# Substitutions in a nanobody directed at a winged helix-turn-helix protein

The target is a winged helix-turn-helix domain-containing protein from Nitrososphaerota incertae sedis, or possibly one domain of it: MVDKETERRIIQIIKEYNTTSNGITKTEVARIFAERWSTSYTTIWDYIFDLIEIGKIELRKTKKKQSRLFLPE

The starting binder is a nanobody (VHH): QVKLEESGGGLVQAGGSLRLSCAASGRTDSIWMTGWFRQTPGKERELVAAIDYNNNDTHYADSVKGRFTISRDNAKSTVYLQMNSLKPEDTAVYYCAAYGDSDRKFYWGPGTQVTVSS

Predicted structure:
């Protein structure tokens, strides 16, 4: 389960990178979050998967056969 | 619809190895990511390993890096978790979960018990 502040922080990172419609990889979100808030990398991956499961963020395939995170439309 | 069944759990001595299997059936061509999670009584479920089918990109929890390997057999719609150098702390129910395009949410298996004795 992800607390509201952690959810907000992850969504903000994704929003910063979605302005170009390219999305951001799971690994990059985790790296940025860990850097900004000194959180363990493993913990961030758990948060990302929890948010995908409850539908707050989406993982989509891109044209380059990469998976990237987006906000739901 | 996707149905998942885990297998390969059981009792093993510390230092030993097990290989878990997650067999998918149904609309398996829409699945493109699978993760292994584990849960002990009284604790929250935690991610162990995940594999993204697009690039075979993998992720591991820090507690299992170097000991566990996630892998995939495209032909059999099966994902494996090879668990080496097992510790009593690895004792848990292990769940696989699959993610795909049609539902954009995880499908979960019923779980398989792994018990590591000292």
């Amino acid at each position: 389960m992800v607390d509201k502040e952690t959810e907000r922080r992850i969504i903000q990172i994704i929003k910063e990178y979605n302005t170009t419609s390219n999305g951001i990889t799971k690994t990059e979100v985790a790296r940025i979050f860990a850097e900004r808030w000194s959180t363990s990398y493993t913990t961030i991956w758990d948060y990302i998967f929890d948010l995908i499961e409850i539908g707050k963020i989406e993982l989509r395939k891109t044209k380059k056969k990469q998976s990237r995170l987006f906000l739901p439309e | 619809q996707v149905k998942l069944e885990e297998s390969g759990g059981g009792l093993v001595q510390a230092g030993g190895s097990l290989r878990l299997s997650c067999a998918a059936s149904g609309r398996t061509d829409s699945i493109w990511m699978t993760g292994w999670f584990r849960q002990t009584p009284g604790k929250e479920r935690e991610l162990v390993a995940a594999i993204d089918y697009n690039n075979n990109d993998t992720h591991y929890a820090d507690s299992v890096k170097g000991r566990f390997t996630i892998s995939r057999d495209n032909a059999k719609s099966t994902v494996y978790l090879q668990m080496n150098s097992l510790k009593p702390e690895d004792t848990a129910v292990y769940y696989c979960a699959a993610y795909g395009d049609s539902d954009r949410k995880f499908y979960w298996g019923p779980g398989t018990q792994v018990t590591v004795s000292s």

Numbering is sequential along each chain and follows no antibody scheme. All structures and outcomes here are computed, and none rests on a binding measurement.

On the target, helices present a hydrophobic surface of Trp45, Phe49 and Ile52, along with the charged Lys26, Asp46 and Glu53. Strands supply Glu58, Leu59, Gln66, Ser67 and the basic Arg60, Lys61 and Lys65. The binder meets this site with all three CDR loops and part of its framework. Each mutant is made from, and compared with, the best design so far, called the parent.

## M33L and N54V

Binder Met33, in CDR1, rests on target Phe49 and Leu59. Asn54, in CDR2, lies against target Lys61 and Lys65 and hydrogen-bonds to Ser67. With M33L and N54V, predicted binding improves, and this mutant becomes the parent.

Leu33 keeps only the Phe49 contact, while Val54 touches target Lys61, Lys65, Gln66 and Ser67, and binder Asn55 gains a hydrogen bond to the Ser67 backbone. Valine may suit the aliphatic stems of the lysines, although neither substitution is tested alone.

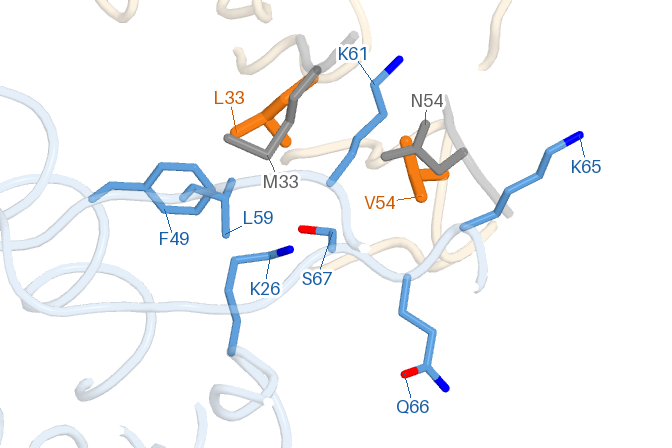
N54V and M33L near target Phe49, Leu59, Lys61 and Ser67, with old side chains gray, new ones orange and target residues blue. Each close-up shows one of several predicted models, with close polar atoms joined by dashes; a bond that most other predictions lack is treated as absent in the text.

## D57G and Y99A

Binder Asp57, in CDR2, grazes target Thr27. Tyr99, in CDR3, packs against target Ile52 and Leu59 and hydrogen-bonds to the Leu59 backbone. If D57G and Y99A are made, binding is likely to be far poorer.

No reliable complex emerges. Alanine can replace neither the ring nor the hydroxyl of tyrosine, a plausible cause, though glycine may also loosen CDR2.

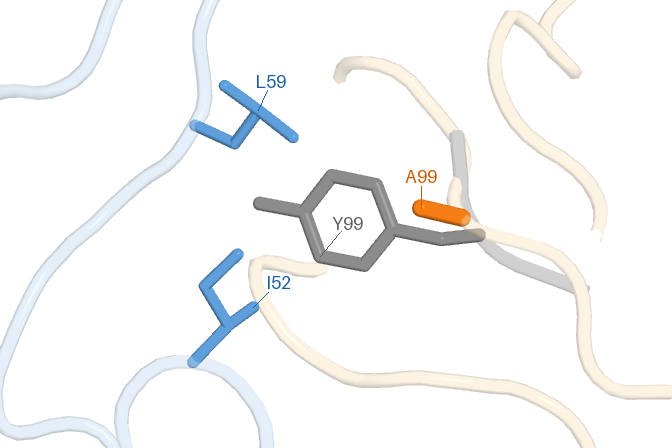
Y99A beside target Ile52 and Leu59.

## V54I and D101N

Binder Val54 sits against target Lys61 and Lys65 to Ser67, while Asp101, in CDR3, forms a salt bridge with Lys61. The complex bearing V54I and D101N is predicted to be about as tight as that of the parent, which is retained.

Ile54 touches the same residues as valine, and Asn101 has no stable partner. The extra methyl group thus seems tolerated and the salt bridge dispensable.

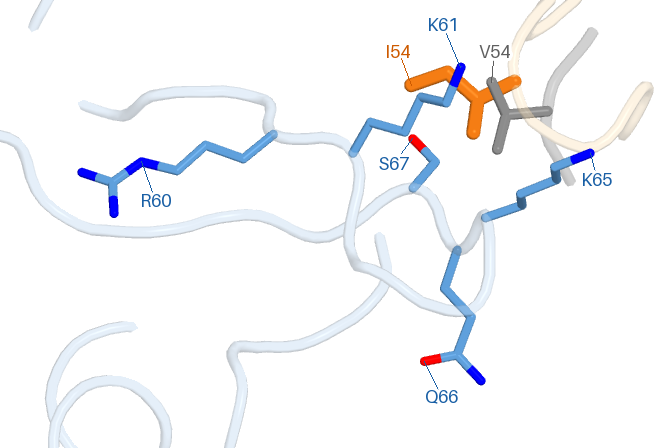
V54I beside target Lys61, Lys65, Gln66 and Ser67.

## A50S and F106L

Binder Ala50, in CDR2, touches target Phe49, and Phe106, in CDR3, covers target Phe49, Ile52 and Glu53. The predicted effect of A50S and F106L on binding is positive, and both are carried forward.

Ser50 still touches Phe49, whereas Leu106 keeps only Ile52 and Glu53. Binder His59 shifts from target Thr42 to Tyr41. Leucine may fit the helix more easily than a rigid ring, but the contacts do not clearly explain the gain.

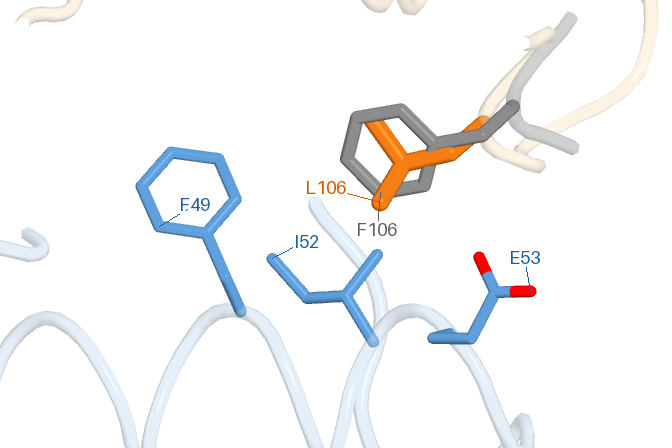
F106L beside target Phe49, Ile52 and Glu53.

## D57R and R104K

Binder Asp57 brushes target Thr27. Arg104, in CDR3, lies along target Glu58 and the like-charged Arg60, forming a salt bridge with the glutamate. With D57R and R104K, predicted binding weakens sharply.

The binder can no longer be placed with confidence. The shorter lysine may pair less well with Glu58, or Arg57 may be repelled by target Lys26.

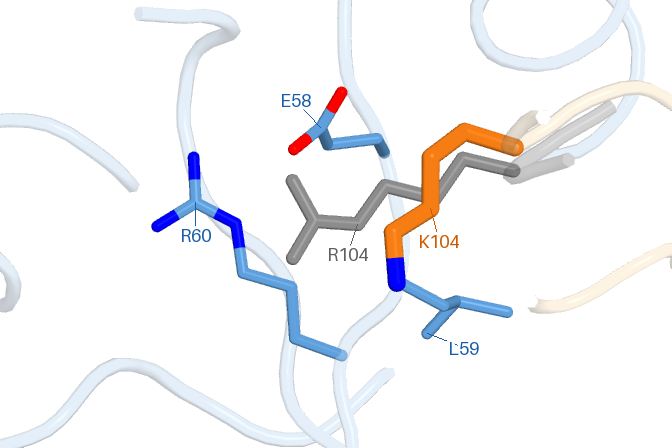
R104K laid onto the parent's pose, with target Glu58, Leu59 and Arg60.

## Y99G and D101G

Binder Tyr99 contacts target Ile52 and Leu59, and Asp101 pairs with target Lys61. If Y99G and D101G are made, binding is expected to be much poorer.

Neither glycine keeps a steady hold on the target. Since the mutant containing D101N gives up the salt bridge without apparent cost, the missing tyrosine is the likelier cause, perhaps compounded by a more flexible CDR3.

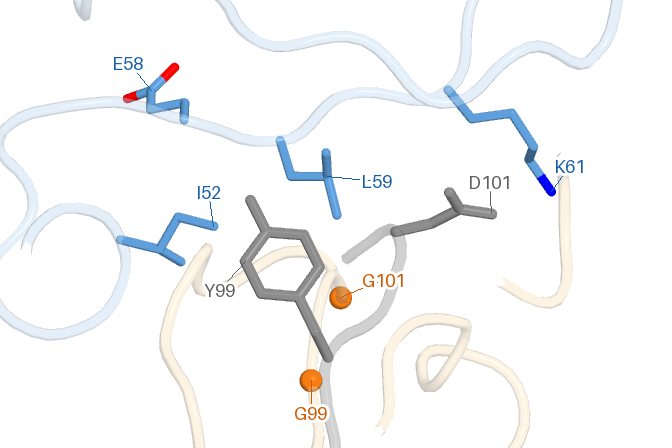
Y99G and D101G beside target Ile52, Leu59 and Lys61.

## W32G and D101S

Binder Trp32, in CDR1, spans target Leu59, Arg60, Lys61 and Ser67, and binder Asp101 pairs with that same lysine. The complex bearing W32G and D101S is predicted to be far looser than the parent's.

Its geometry is uncertain. Because Asp101 appears replaceable, the loss probably reflects removal of the whole side chain that covers the target's strands.

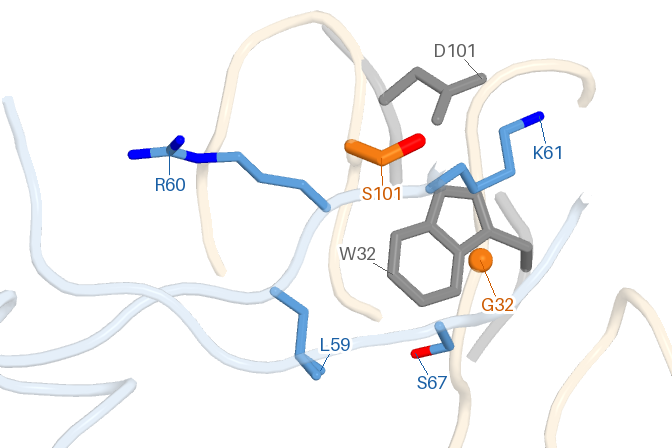
W32G and D101S laid onto the parent's pose, with target Leu59, Arg60, Lys61 and Ser67.

## V54R and Y99W

Binder Val54 lies against target Lys61 and Lys65, and Tyr99 bonds to the backbone of target Leu59. The computed effect of V54R and Y99W on binding is strongly negative.

No convincing arrangement is found. Arginine would bring positive charge among lysines, while tryptophan is bulkier than tyrosine and lacks its hydroxyl. Either could be responsible.

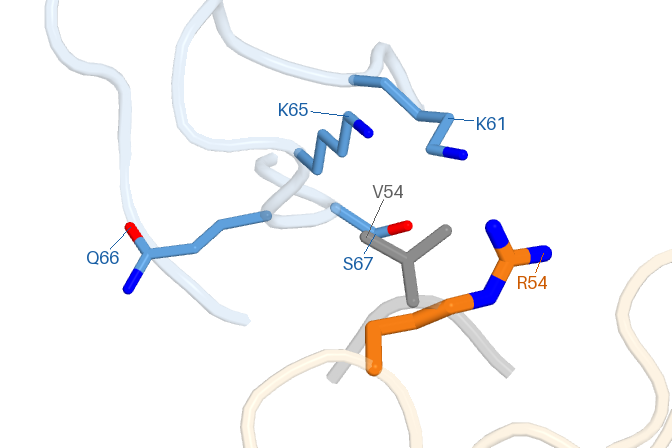
V54R beside target Lys61, Lys65, Gln66 and Ser67.

## W32I, S50A and N55D

Binder Trp32 covers target Leu59 to Lys61 and Ser67, Ser50 touches target Phe49, and Asn55, in CDR2, bonds to the backbone of target Ser67. With W32I, S50A and N55D, predicted binding improves greatly, giving a new parent.

Ile32 keeps to Leu59 and Arg60, the restored Ala50 touches target Trp45 and Phe49, and Asp55 forms a salt bridge with target Lys26. Binder Leu33 now reaches Leu59, and framework Arg45 pairs with target Glu53. A smaller hydrophobic residue at position 32 may let the whole binder seat better, but the three contributions cannot be separated.

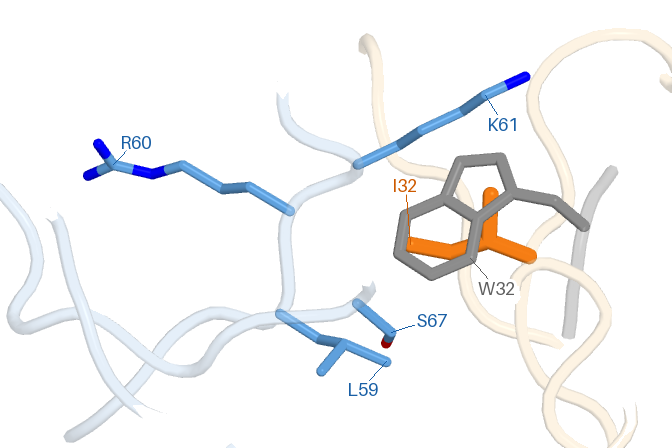
W32I beside target Leu59, Arg60, Lys61 and Ser67.

## L33M and D55N

Binder Leu33 rests on target Phe49 and Leu59, and Asp55 pairs with target Lys26. If the reversions L33M and D55N are made, binding is likely to be comparable, so the parent stands.

Met33 adds a contact with target Trp45, and Asn55 trades the salt bridge for hydrogen bonds to target Ser67. Unless the two changes offset each other, Asp55 is probably not the main source of the preceding gain.

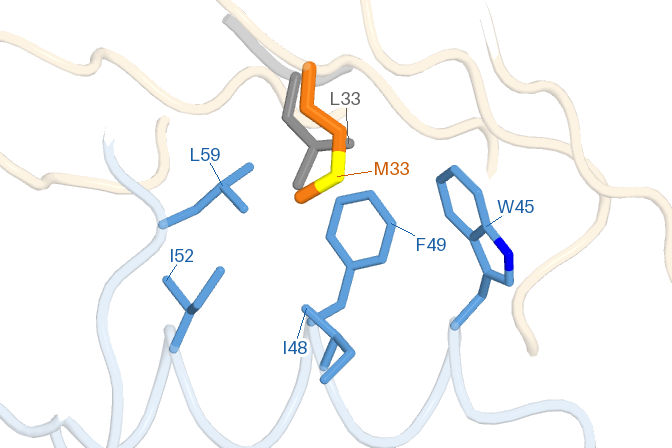
L33M beside target Trp45, Phe49 and Leu59.

## V54T and L106M

Binder Val54 contacts target Lys61 and Lys65 to Ser67, while Leu106, in this parent, touches target Phe49 and Glu53. The complex bearing V54T and L106M is expected to be much looser.

Thr54 hydrogen-bonds to the target backbone at Lys65 and Ser67, and Met106 adds target Ile52, but binder Asp55 loses its salt bridge. The contacts hardly explain so large a drop, which may reflect the cost of desolvating a hydroxyl or ordering a flexible methionine.

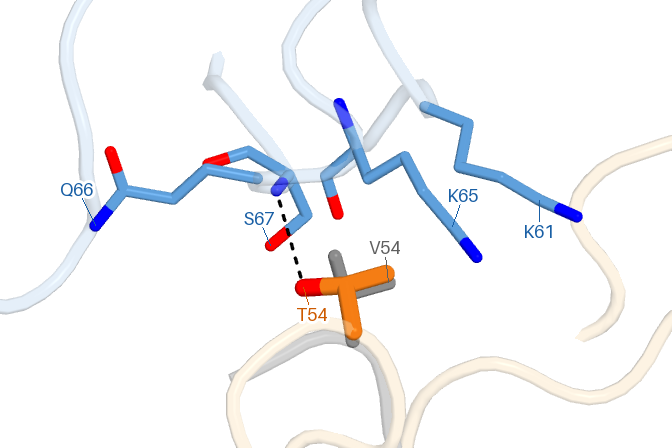
V54T beside target Lys61, Lys65, Gln66 and Ser67.

## D57F and Y99M

Binder Asp57 now lies on target Trp45, and Tyr99 retains its packing and its hydrogen bond to target Leu59. The modelled effect of D57F and Y99M on binding is strongly negative.

Phe57 stays on Trp45, and Met99 still touches target Ile52 and Leu59, but without the hydrogen bond. Binder Ser102 gains a backbone bond to Leu59, while the Asp55 salt bridge disappears. Hydrophobic contact alone may be insufficient at position 99, although Phe57 could share the blame.

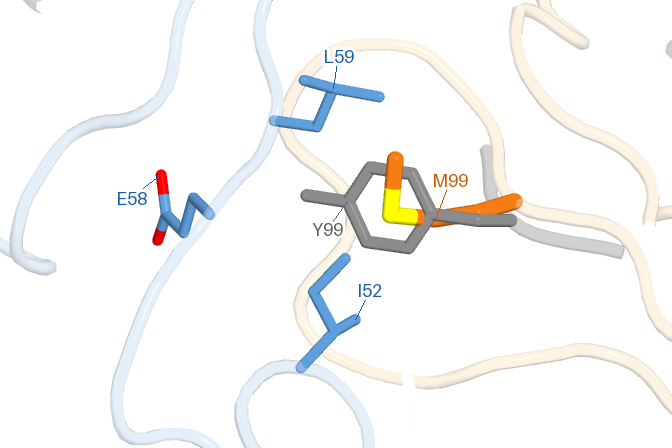
Y99M beside target Ile52, Glu58 and Leu59.

## L33S and D52S

Binder Leu33 touches target Phe49 and Leu59. Asp52, in CDR2, forms a salt bridge with target Lys26 and a hydrogen bond with Ser67. With L33S and D52S, computed binding weakens severely.

The mutant has no dependable pose. Serine is presumably too small and polar to replace leucine, and it lacks the charge that draws aspartate to Lys26.

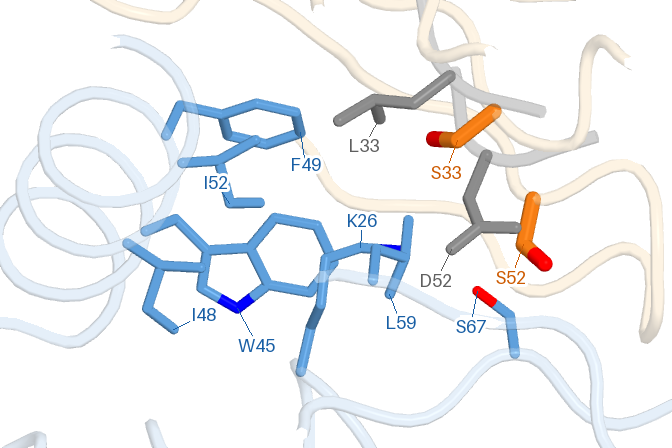
L33S and D52S beside target Lys26, Phe49, Leu59 and Ser67.

## L33G, A50Y and R104L

Binder Leu33 and Ala50 share target Phe49, and Arg104 engages target Glu58 and Arg60. If L33G, A50Y and R104L are made, binding is likely to be poorer.

Gly33 loses steady contact, while Tyr50 reaches target Lys26, Trp45 and Phe49. Leu104 touches Glu58 but cannot pair with its charge, and binder Asp55 loses its bridge to Lys26. The tyrosine may partly fill the space that Leu33 vacates without making up for the lost charge pairs.

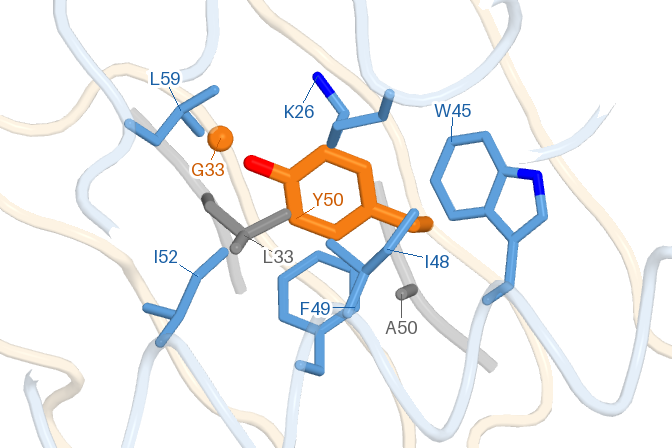
A50Y and L33G beside target Lys26, Trp45, Phe49 and Leu59.

## V54S, H59T and L106G

Binder Val54 lies on the target's strands, His59, in CDR2, on target Thr43 and Trp45, and Leu106 on target Phe49 and Glu53. The complex bearing V54S, H59T and L106G is predicted to be far looser.

No trustworthy interface remains, probably because three separate patches lose packing at once.

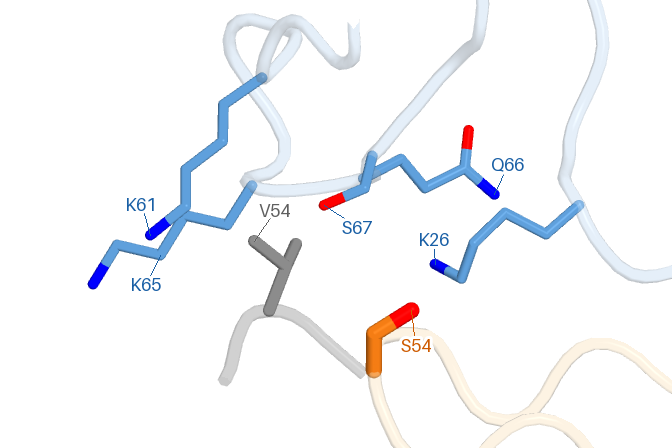
V54S beside target Lys61, Lys65, Gln66 and Ser67.

## I32F, T34F and D101Q

Binder Ile32 touches target Leu59 and Arg60, Thr34, also in CDR1, skims target Phe49, and Asp101 now rests on target Arg60. The predicted effect of I32F, T34F and D101Q on binding is negative.

Phe32 keeps only Leu59, and Phe34 remains marginal. Gln101 touches Arg60 and gains a hydrogen bond to the backbone of target Lys61. A ring may fit position 32 less well than isoleucine, or Phe34 may crowd the binder itself.

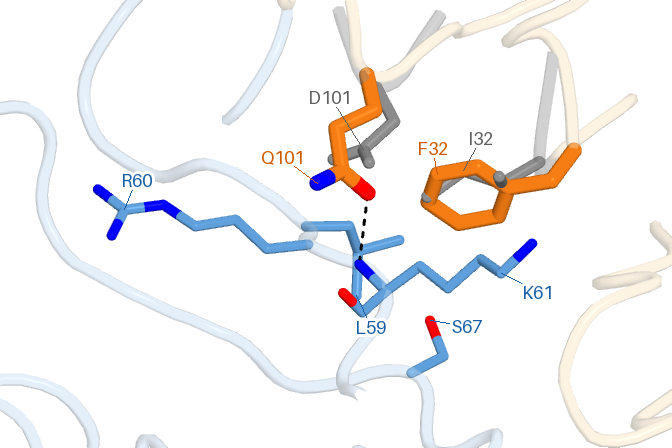
I32F and D101Q beside target Leu59, Arg60 and Lys61.

## D101P and L106I

Binder Asp101 contacts target Arg60, and Leu106 contacts target Phe49 and Glu53. With D101P and L106I, modelled binding weakens.

Pro101 scarcely reaches the target. Ile106 adds target Ile52, but binder Val54 loses target Lys65. Proline or the β-branched isoleucine may constrain CDR3 and shift the binder's seating.

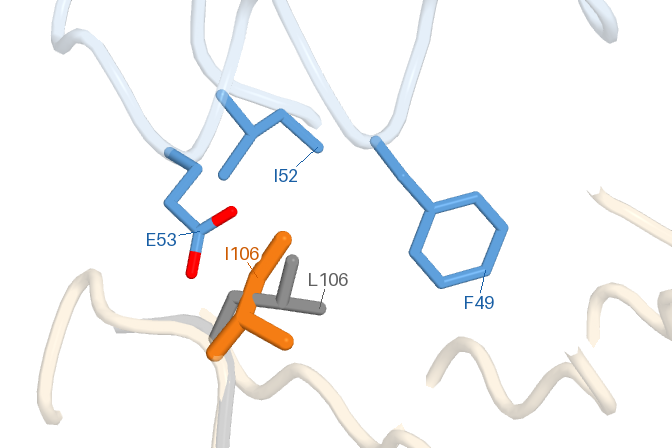
L106I beside target Phe49, Ile52 and Glu53.

## L33R and D57G

Binder Leu33 sits on target Phe49 and Leu59, and Asp57 on target Trp45. If L33R and D57G are made, binding is expected to be far poorer.

The binder's position is unresolved. Arginine would place a charge against a hydrophobic surface, a likely penalty, though the loss of Asp57 may also count.

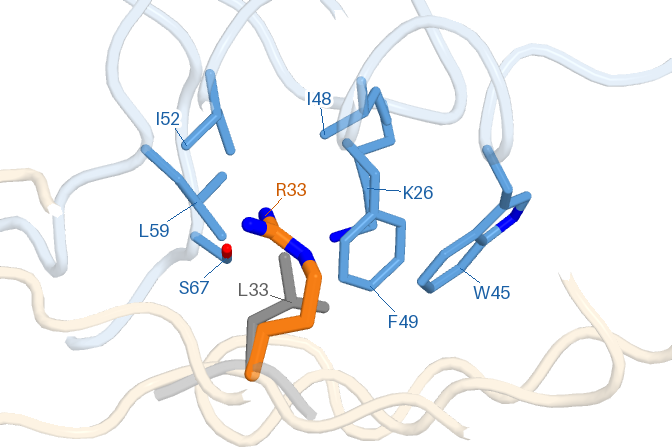
L33R laid onto the parent's pose, with target Trp45, Phe49 and Leu59.

## The resulting design and the preferences of the site

The best design carries W32I, M33L, N54V, N55D and F106L, and is predicted to bind far better than the starting nanobody, with a confidently modelled interface: QVKLEESGGGLVQAGGSLRLSCAASGRTDSIILTGWFRQTPGKERELVAAIDYVDNDTHYADSVKGRFTISRDNAKSTVYLQMNSLKPEDTAVYYCAAYGDSDRKLYWGPGTQVTVSS

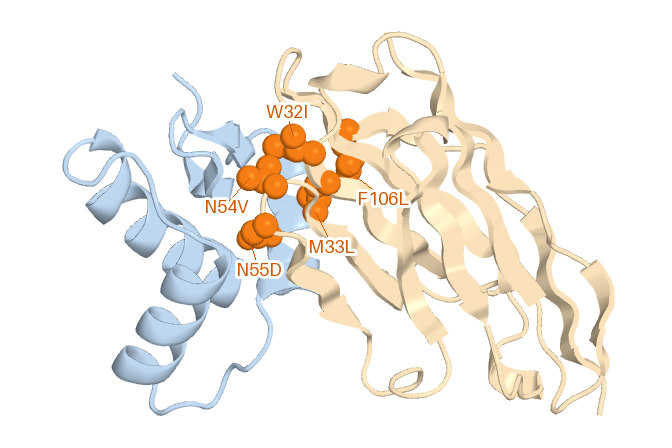
The whole final complex, with the target pale blue, the binder pale orange and side chains that differ from the start as orange spheres.

Because substitutions are always tested in groups, the preferences of single positions are inferred. The predictions favor medium-sized aliphatic side chains on the binder: isoleucine at 32 against target Leu59 and Arg60, leucine or methionine at 33 against Phe49 and Leu59, valine or isoleucine at 54 against Lys61 and Lys65, and leucine at 106 against Phe49 and Glu53. A small residue suits binder position 50.

They also favor keeping binder Tyr99, which combines packing with a hydrogen bond to the target backbone, since every mutant that replaces it fares far worse. Charge pairs surround this core, with binder Asp52 and Asp55 meeting target Lys26, binder Arg104 meeting target Glu58, and binder Arg45 meeting target Glu53. Binder Asp57 is best retained, whereas positions 55 and 101 appear to accept asparagine.

The predictions disfavor cutting the binder's hydrophobic contacts down to glycine or serine, introducing arginine at 33, 54 or 57, and placing a hydroxyl at 54. Even conservative replacements of Leu106 occur only in poorer mutants, so fit appears to matter more here than added contact.